# Editing a minibinder against ModA

The binder covers a surface of ModA, a molybdenum transport related protein from Sulfolobales, where loops meet helices and a glycine-rich turn lies among aromatic and basic side chains.

Target sequence: MRFRFKIWIEAEDGKPLIGKGGVKLLRAIEETGSLSSASKSLGVSYKFAWEYVKRINEILSDSVEMRKGGKNAGGSKVNEKLDKLLNIYEEAQKEISEILEKYNKKINEVLNQEGEKA

Starting binder, 92 residues: MKVLSKEGKEKDVKILLSLDDKNKMYLEVTAKDENGEESKIVIFLSGKDSREDLEELQKNFDKYAKLIMKELDISYESFLKIFEEIEDLVDI

Structure prediction before any mutation:
């Protein structure tokens, strides 16, 4: 028995913009330099990844440079602003996880305390 | 990803999140046994809102557990790993 959680960054229209899957995709683009390679590594289609990046660029004004074929290390890139947003998401994910781990221990103490009284 | 059948034999599972030719979102989960035999299940999502699609998956957890475990012949623990990955992919 344990806590679970999801966090996401919303755009001004209230719609989800960056969740855990989006962070994984954008980090994969940053690491591989290629939208094609990033989509393959995550198990999303190229078309799906392209539509997601298109939405990111509409909201965050050209934050992902898209180049066909990923010709070199600079083929597809994440800009500094988006990289900072990904860092913020990852920090929040880590901190919430650490907090919930404390409460997961409390849940386990309750369950073990019941067994001891039996 | 490596998972186990209910008998403890290894299977390779591949999860693909994709769009069809009408831009409908779907998940394709394929399991391949040691003999190279494949089984597959396709799950359609609205694709309109990732929070709503995630809620739909979670609300129907038991339905997907029964369906995926039966169609792919995998353990409950393997289903839990697959379902968590599905949740991460849909949580765009």
């Amino acid at each position: 028995m344990r806590f679970r959680f999801k966090i996401w960054i919303e755009a001004e229209d209230g719609k989800p913009l960056i969740g855990k899957g989006g962070v994984k995709l954008l980090r994969a683009i940053e690491e591989t330099g290629s939208l094609s390679s990033a989509s393959k590594s995550l198990g999303v289609s190229y078309k799906f990844a392209w539509e997601y990046v298109k939405r990111i660029n509409e909201i965050l004004s050209d934050s992902v440079e898209m180049r066909k074929g990923g010709k070199n290390a600079g083929g597809s890139k994440v800009n500094e602003k988006l990289d900072k947003l990904l860092n913020i998401y990852e920090e929040a994910q880590k901190e919430i996880s650490e907090i919930l781990e404390k409460y997961n221990k409390k849940i386990n103490e309750v369950l073990n305390q019941e067994g001891e009284k039996a | 990803m490596k998972v186990l059948s209910k008998e403890g034999k290894e299977k390779d599972v591949k999860i693909l999140l994709s769009l069809d030719d009408k831009n409908k979102m779907y998940l394709e989960v394929t399991a391949k046994d040691e003999n190279g035999e494949e089984s597959k299940i396709v799950i359609f999502l609205s694709g309109k809102d990732s929070r709503e699609d995630l809620e739909e998956l979670q609300k129907n957890f038991d339905k997907y557990a029964k369906l995926i475990m039966k169609e792919l012949d995998i353990s409950y623990e393997s289903f839990l790993k697959i379902f968590e990955e599905i949740e991460d992919l849909v949580d765009i």

All structures and shifts in binding described here are computed, and none has been checked by experiment.

The binder meets the target mainly through its second strand, second helix and C-terminal tail. Each mutant is compared with its parent, the best design so far. Edited residues always belong to the binder.

## p.Met25Asp

Met25, in the third strand, rests against target Phe48. With aspartate there, predicted binding is essentially unchanged. Asp25 only grazes the ring, suggesting that this packing contributes little. The parent stays.

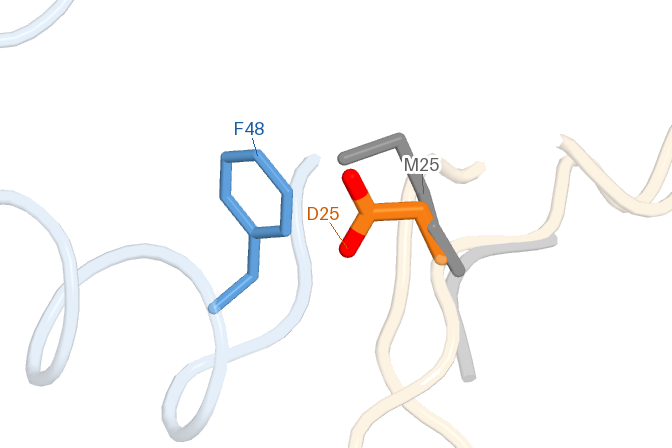
The p.Met25Asp edit beside target Phe48, with the old side chain gray, the new one orange and the target blue. In every panel, a dashed line is a polar contact in that particular model; the text goes by what most predictions agree on, which may be fewer bonds.

## p.Arg51Leu

Arg51, in the first helix, lies against target Trp8 and Pro16. The mutant is predicted to bind worse. Leucine keeps both partners, but binder Asp88 and Asp91 lose contacts with the target's Gly19–Gly21 turn, so the cost may be indirect.

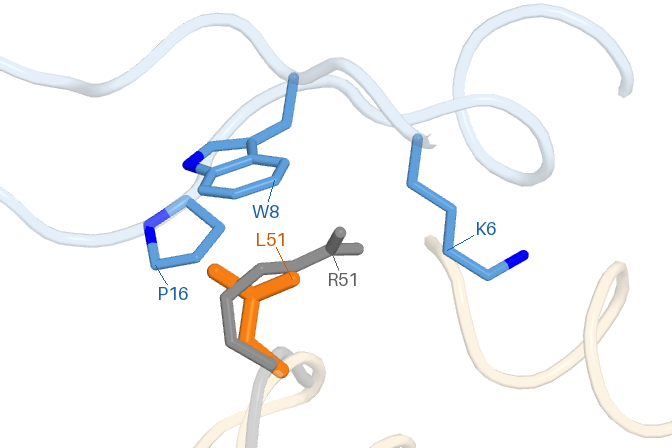
The p.Arg51Leu edit with target Lys6, Trp8 and Pro16.

## p.Leu16Ile/p.Arg51Val/p.Asp91Glu

Leu16, in the second strand, touches target Val44, and Arg51 meets Trp8 and Pro16. In the tail, Asp91 sits on target Gly19 and pairs its backbone with Lys20 and Gly21. The combination is disfavored by the calculation. Glu91 gains a salt bridge to target Lys6 but gives up hydrogen bonding to Lys20, Val51 loses Pro16, and Ile16 hardly reaches the target. No single edit can be blamed.

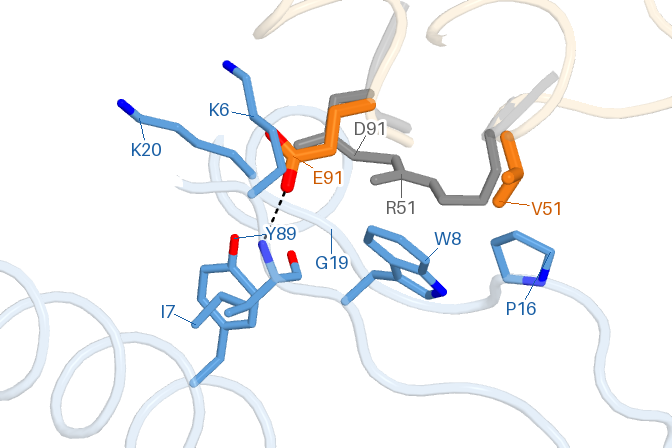
The p.Asp91Glu/p.Arg51Val edits near target Lys6, Trp8, Pro16 and Lys20.

## p.Leu17Trp/p.Leu19Met/p.Asp91Gln

On the second strand, Leu17 pairs with the backbone of target Gly43 and Ser45 and touches Val44 and Phe48, while Leu19 contacts target Lys47, Phe48 and Glu51. Asp91 holds the glycine-rich turn. The modelled interface deteriorates sharply. Trp17 keeps the backbone pairing but loses Val44, Met19 loses Glu51, and Gln91 adds contacts to target Lys6 and Ile7. Poorer strand packing is a plausible cause, though not an isolated one.

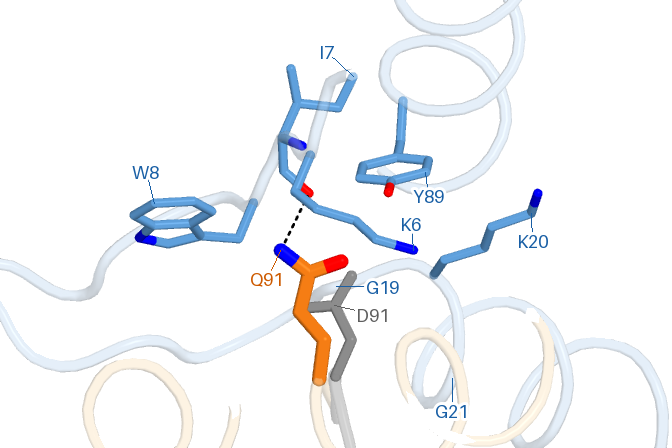
The p.Asp91Gln edit near target Lys6, Ile7 and Gly19–Gly21.

## p.Ser18Thr/p.Asp91Glu/p.Ile92Trp

Ser18 hydrogen-bonds to target Ser45, and Asp91 lies along the turn. The terminal Ile92 nestles against target Gly22, Phe48 and Tyr52, its backbone bonding to Gly19, Gly22 and Tyr52. This mutant comes out behind in the prediction. Thr18 keeps its bond and Glu91 again reaches target Lys6. Trp92 covers more surface but loses its backbone hydrogen bonds, perhaps because the bulky ring displaces the tail.

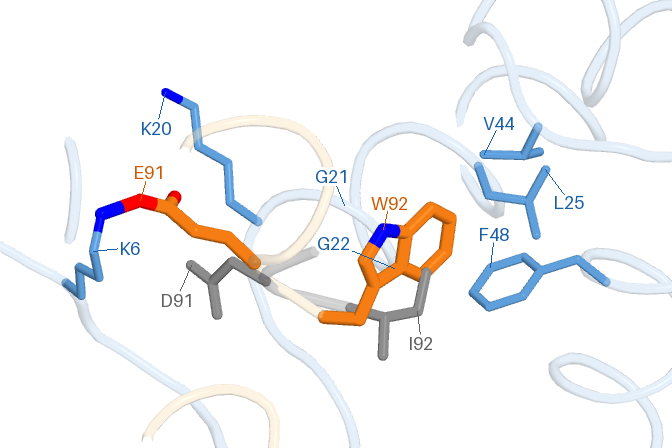
The p.Ile92Trp/p.Asp91Glu edits with target Lys6, Leu25, Val44 and Phe48.

## p.Ile92Met

Ile92, against target Gly22, Phe48 and Tyr52, now changes alone. The modelled interface improves, and this mutant becomes the parent. Met92 loses the backbone bond to Gly22 but extends its packing to target Gly21 and Leu25, while binder Leu89 picks up target Leu42. A flexible, unbranched side chain probably fits this hydrophobic recess more closely.

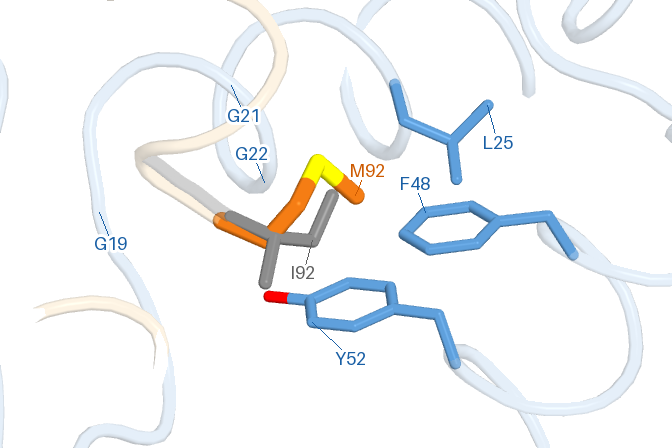
The p.Ile92Met edit among target Gly21, Gly22, Leu25, Phe48 and Tyr52.

## p.Ile15Leu/p.Leu89Ile/p.Met92His

Ile15 skims target Gly43, Leu89 in the second helix touches target Leu42, and Met92 fills the recess. The result is a poorer predicted binder. Leu15 stays peripheral, Ile89 shifts to target Gly43 and Val44, and His92 keeps the aromatic contacts but no longer packs against Gly21, Gly22 or Leu25. A polar ring may suit the recess less, although the shift at 89 could also matter.

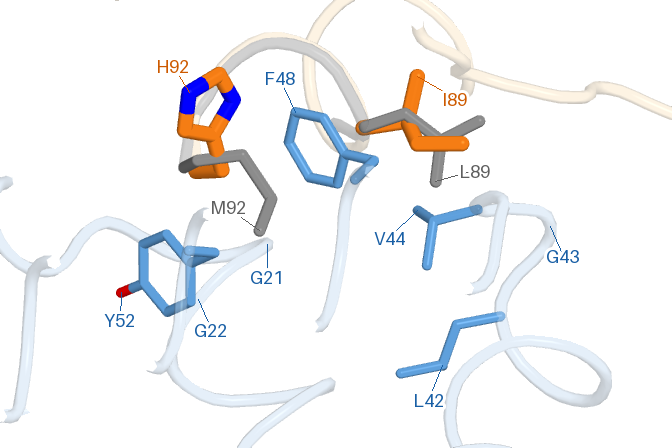
The p.Met92His/p.Leu89Ile edits with target Leu42, Val44, Phe48 and Tyr52.

## p.Leu17Asn/p.Asp91Trp/p.Met92Ser

Leu17 lies on target Val44 and Phe48, Asp91 on the turn and Met92 in the recess. The mutant is strongly disfavored by the calculation. It cannot be placed reliably, so its contacts are unknown. Making both hydrophobic positions small and polar plausibly removes too much buried surface.

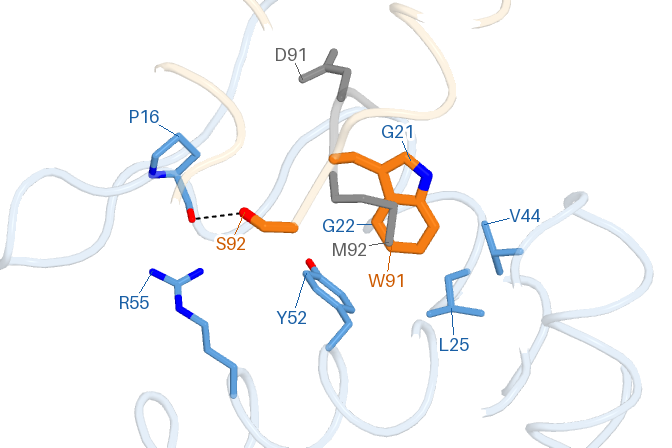
The p.Met92Ser/p.Asp91Trp edits with target Pro16, Leu25, Tyr52 and Arg55.

## p.Asp91Gln

Asp91 contacts target Gly19, Lys20 and Gly21. Glutamine alone comes out level in the prediction and is not kept. It preserves the backbone pairing, touches target Lys6 and hydrogen-bonds to the Ile7 backbone, with no evident net gain. This points to the strand edits as the likelier trouble in p.Leu17Trp/p.Leu19Met/p.Asp91Gln, albeit on a different parent.

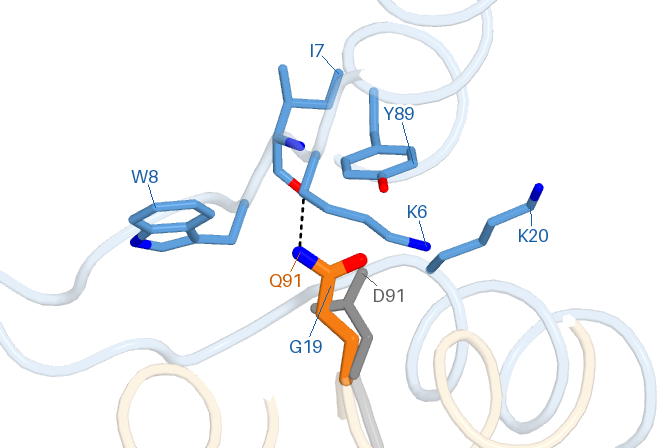
The p.Asp91Gln edit beside target Lys6, Ile7, Gly19 and Lys20.

## p.Leu19Ile/p.Asp20Ala/p.Asp91Ser

Leu19 meets target Lys47, Phe48 and Glu51, the backbone of Asp20 bonds to that lysine, and Asp91 rests on target Gly19. Together the edits come out behind in the prediction. Ile19 keeps its partners, but Ala20 and binder Asn23 no longer hydrogen-bond to Lys47, and Ser91 loses the Gly19 packing. Either loss could contribute.

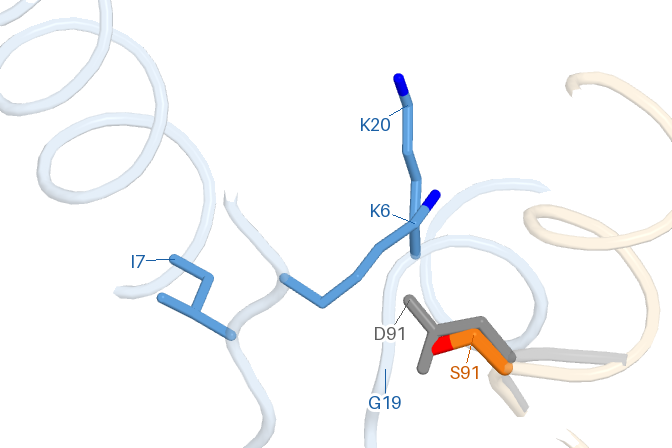
The p.Asp91Ser edit with target Lys6, Ile7, Gly19 and Lys20.

## p.Asp91Asn

Asp91, lying along target Gly19–Gly21, becomes its neutral amide. This mutant is predicted to bind better and is the new parent. Asn91 keeps the backbone pairing and hydrogen-bonds to the target Ile7 backbone, presumably through a donor group that aspartate lacks. Binder Arg51 also gains a salt bridge to target Glu10.

Glutamine makes those same bonds without benefit, so they cannot be the whole explanation. The shorter amide may seat the tail better, since Met92 regains its backbone bond to target Gly22.

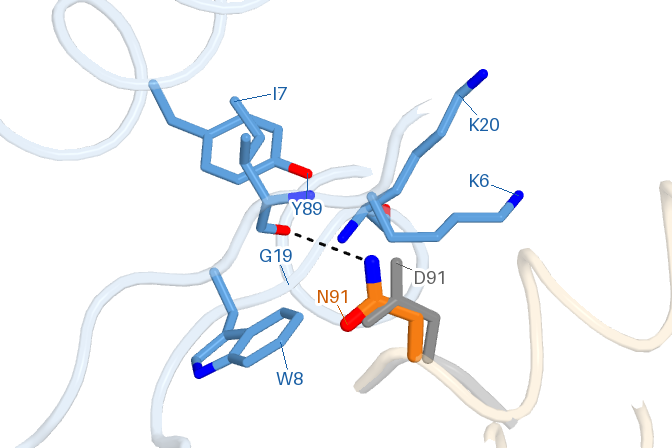
The p.Asp91Asn edit beside target Lys6, Ile7, Gly19 and Lys20.

## p.Leu17Lys/p.Asn91Asp/p.Met92Leu

Leu17 touches target Val44 and Phe48, Asn91 bonds to target Ile7, and Met92 occupies the recess. This is a far poorer predicted binder, with no trustworthy placement on the target. Burying a charge at 17 is likely to be costly, and the mutant also undoes the asparagine edit.

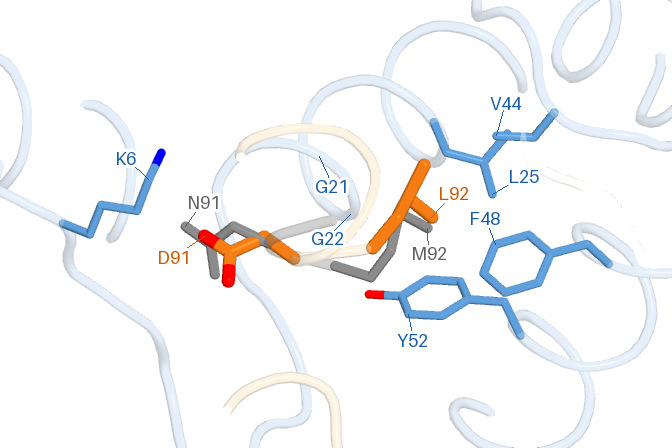
The p.Met92Leu/p.Asn91Asp edits with target Lys6, Leu25, Phe48 and Tyr52.

## p.Ser18Ala

Ser18 hydrogen-bonds from the second strand to target Ser45. The calculation has no real preference, so serine stays. Ala18 only brushes target Ser45 and Phe48. The lost bond seems dispensable, perhaps because water can replace it.

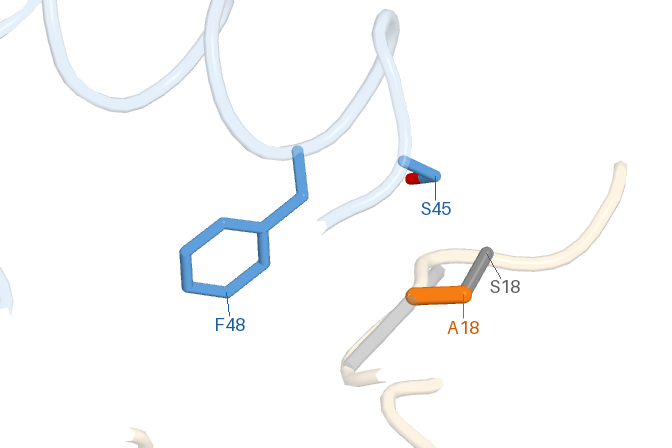
The p.Ser18Ala edit near target Ser45 and Phe48.

## p.Phe61Arg

Phe61, in the first helix, has no persistent target contact. The mutant is predicted to bind about as well as the parent, which is retained. Arg61 comes near target Arg4, but any repulsion appears small, possibly screened by solvent.

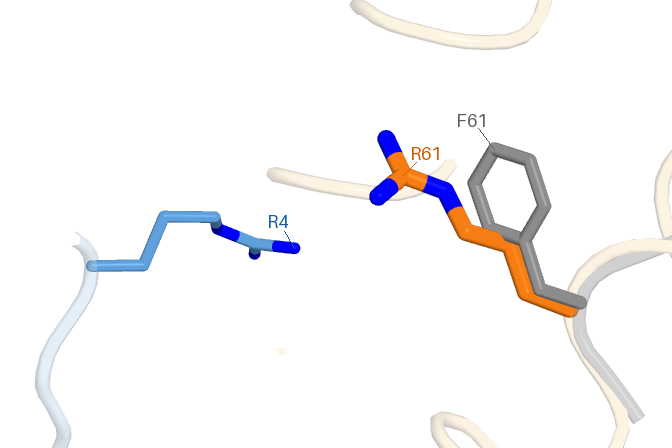
The p.Phe61Arg edit near target Arg4.

## p.Leu89Ile/p.Asn91Leu/p.Met92Leu

Leu89 touches target Leu42, Asn91 bonds to target Ile7 and the turn, and Met92 sits by target Phe48 and Tyr52. The mutant comes out far behind in the prediction. Ile89 makes only glancing contact, Leu91 trades its hydrogen bonds for packing against target Trp8 and Pro16, and Leu92 loses the bond to Tyr52. Losing the tail's polar attachment probably contributes, but the edits cannot be separated.

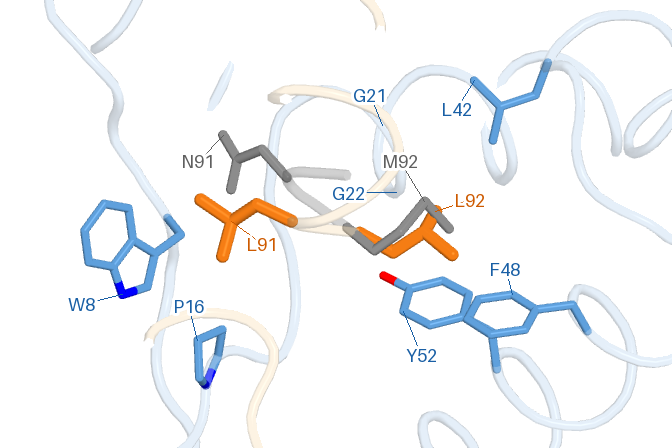
The p.Met92Leu/p.Asn91Leu edits with target Trp8, Pro16, Phe48 and Tyr52.

## p.Phe44Asn

Phe44, in the fourth strand, makes no lasting contact with the target. The modelled interface holds steady, and the edit is not carried forward. Asn44 does not engage the target either, which likely explains the indifference.

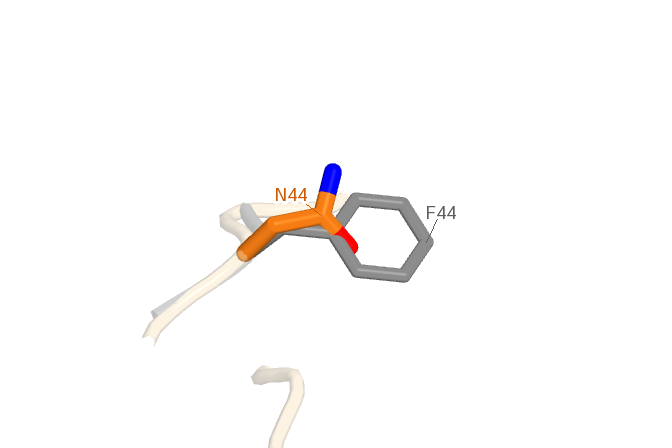
The p.Phe44Asn edit, with no target residue near enough to draw.

## p.Met92Leu

Met92 lies against target Gly21, Gly22, Phe48 and Tyr52. Leucine alone is disfavored by the calculation. It keeps the aromatic partners but loses both packing and backbone bonding with Gly22. As with isoleucine, branching may make for a poorer fit than methionine's straight chain.

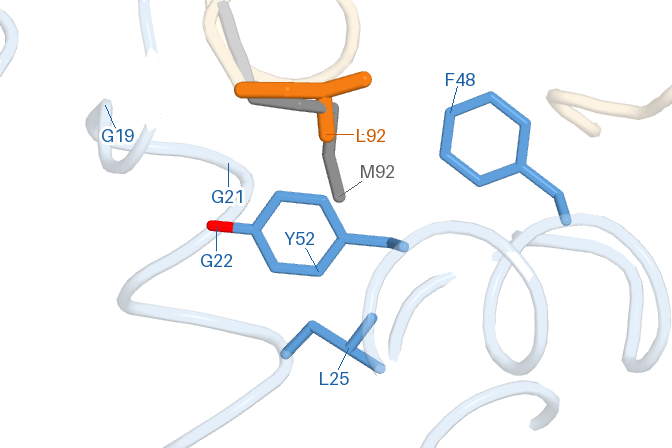
The p.Met92Leu edit among target Gly21, Gly22, Phe48 and Tyr52.

## p.Met25Ala/p.Asp53Gln/p.Ile82Val

Met25 touches target Phe48, whereas Asp53 in the first helix and Ile82 in the second have no stable target partner. The combination is favored by the calculation and becomes the parent. Ala25 scarcely reaches Phe48, Gln53 and Val82 remain off the interface, and binder Leu17 loses target Val44. The contacts do not explain the gain, and no one edit can take the credit.

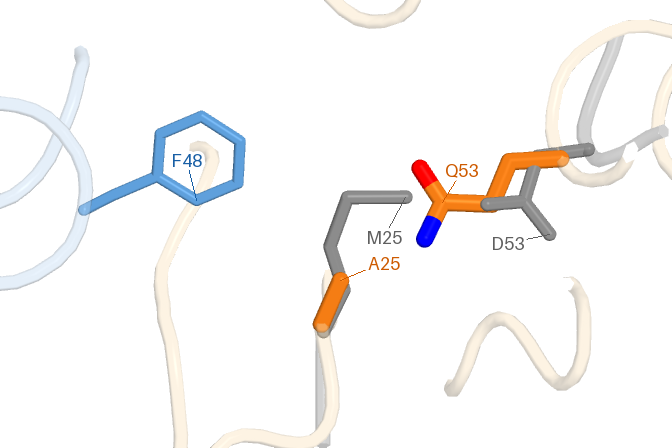
The p.Met25Ala/p.Asp53Gln edits with target Phe48.

## p.Glu84Phe

Glu84, in the second helix, forms a salt bridge with target Arg2. With phenylalanine, the modelled interface deteriorates, so glutamate stays. The ring leans on target Arg4, apparently a poor exchange for a charge pair on this basic patch.

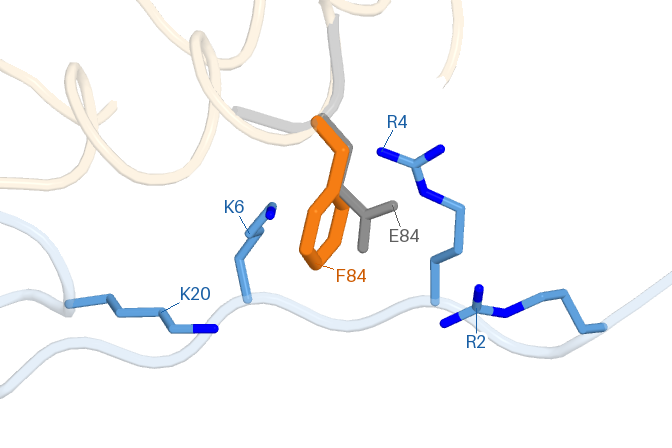
The p.Glu84Phe edit near target Arg2, Arg4, Lys6 and Lys20.

## p.Met25Ala/p.Asp53Gln/p.Ile82Val/p.Asp91Asn/p.Ile92Met

The best design carries these five edits and is predicted to bind far better than the starting one.

Final sequence: MKVLSKEGKEKDVKILLSLDDKNKAYLEVTAKDENGEESKIVIFLSGKDSREQLEELQKNFDKYAKLIMKELDISYESFLKVFEEIEDLVNM

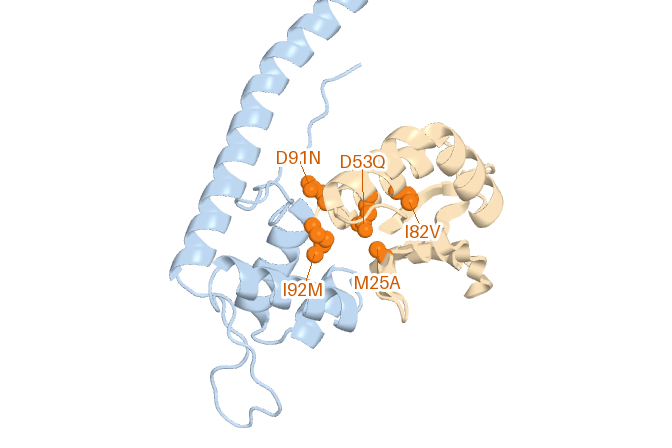
The final complex, with the target pale blue, the binder pale orange and side chains that differ from the start as orange spheres.

## What ModA wants from a binder

The predictions favor a tail whose backbone hydrogen-bonds along target Gly19–Gly22. Of the residues tried, they prefer asparagine at binder position 91, reaching the target Ile7 backbone, and methionine at 92, fitting among target Gly22, Leu25, Phe48 and Tyr52.

They also favor keeping the second strand paired with target Gly43 and Ser45, with binder Leu17 and Leu19 against target Phe48, although that evidence comes from combined edits. Binder Arg51 is preferred beside target Trp8, Glu10 and Pro16. The second helix presents Glu84, Glu87 and Asp88 to target Arg2, Arg4, Lys6 and Lys20, and the one edit made among those acids supports keeping the charge.

Binder positions 18, 25, 44 and 61 tolerate the single substitutions tried. The predictions argue against branched side chains at 92, leucine at 51 and phenylalanine at 84. More tentatively, they discourage rings or a small polar residue at 92, large hydrophobic residues at 91, and polar, charged or oversized residues at 17.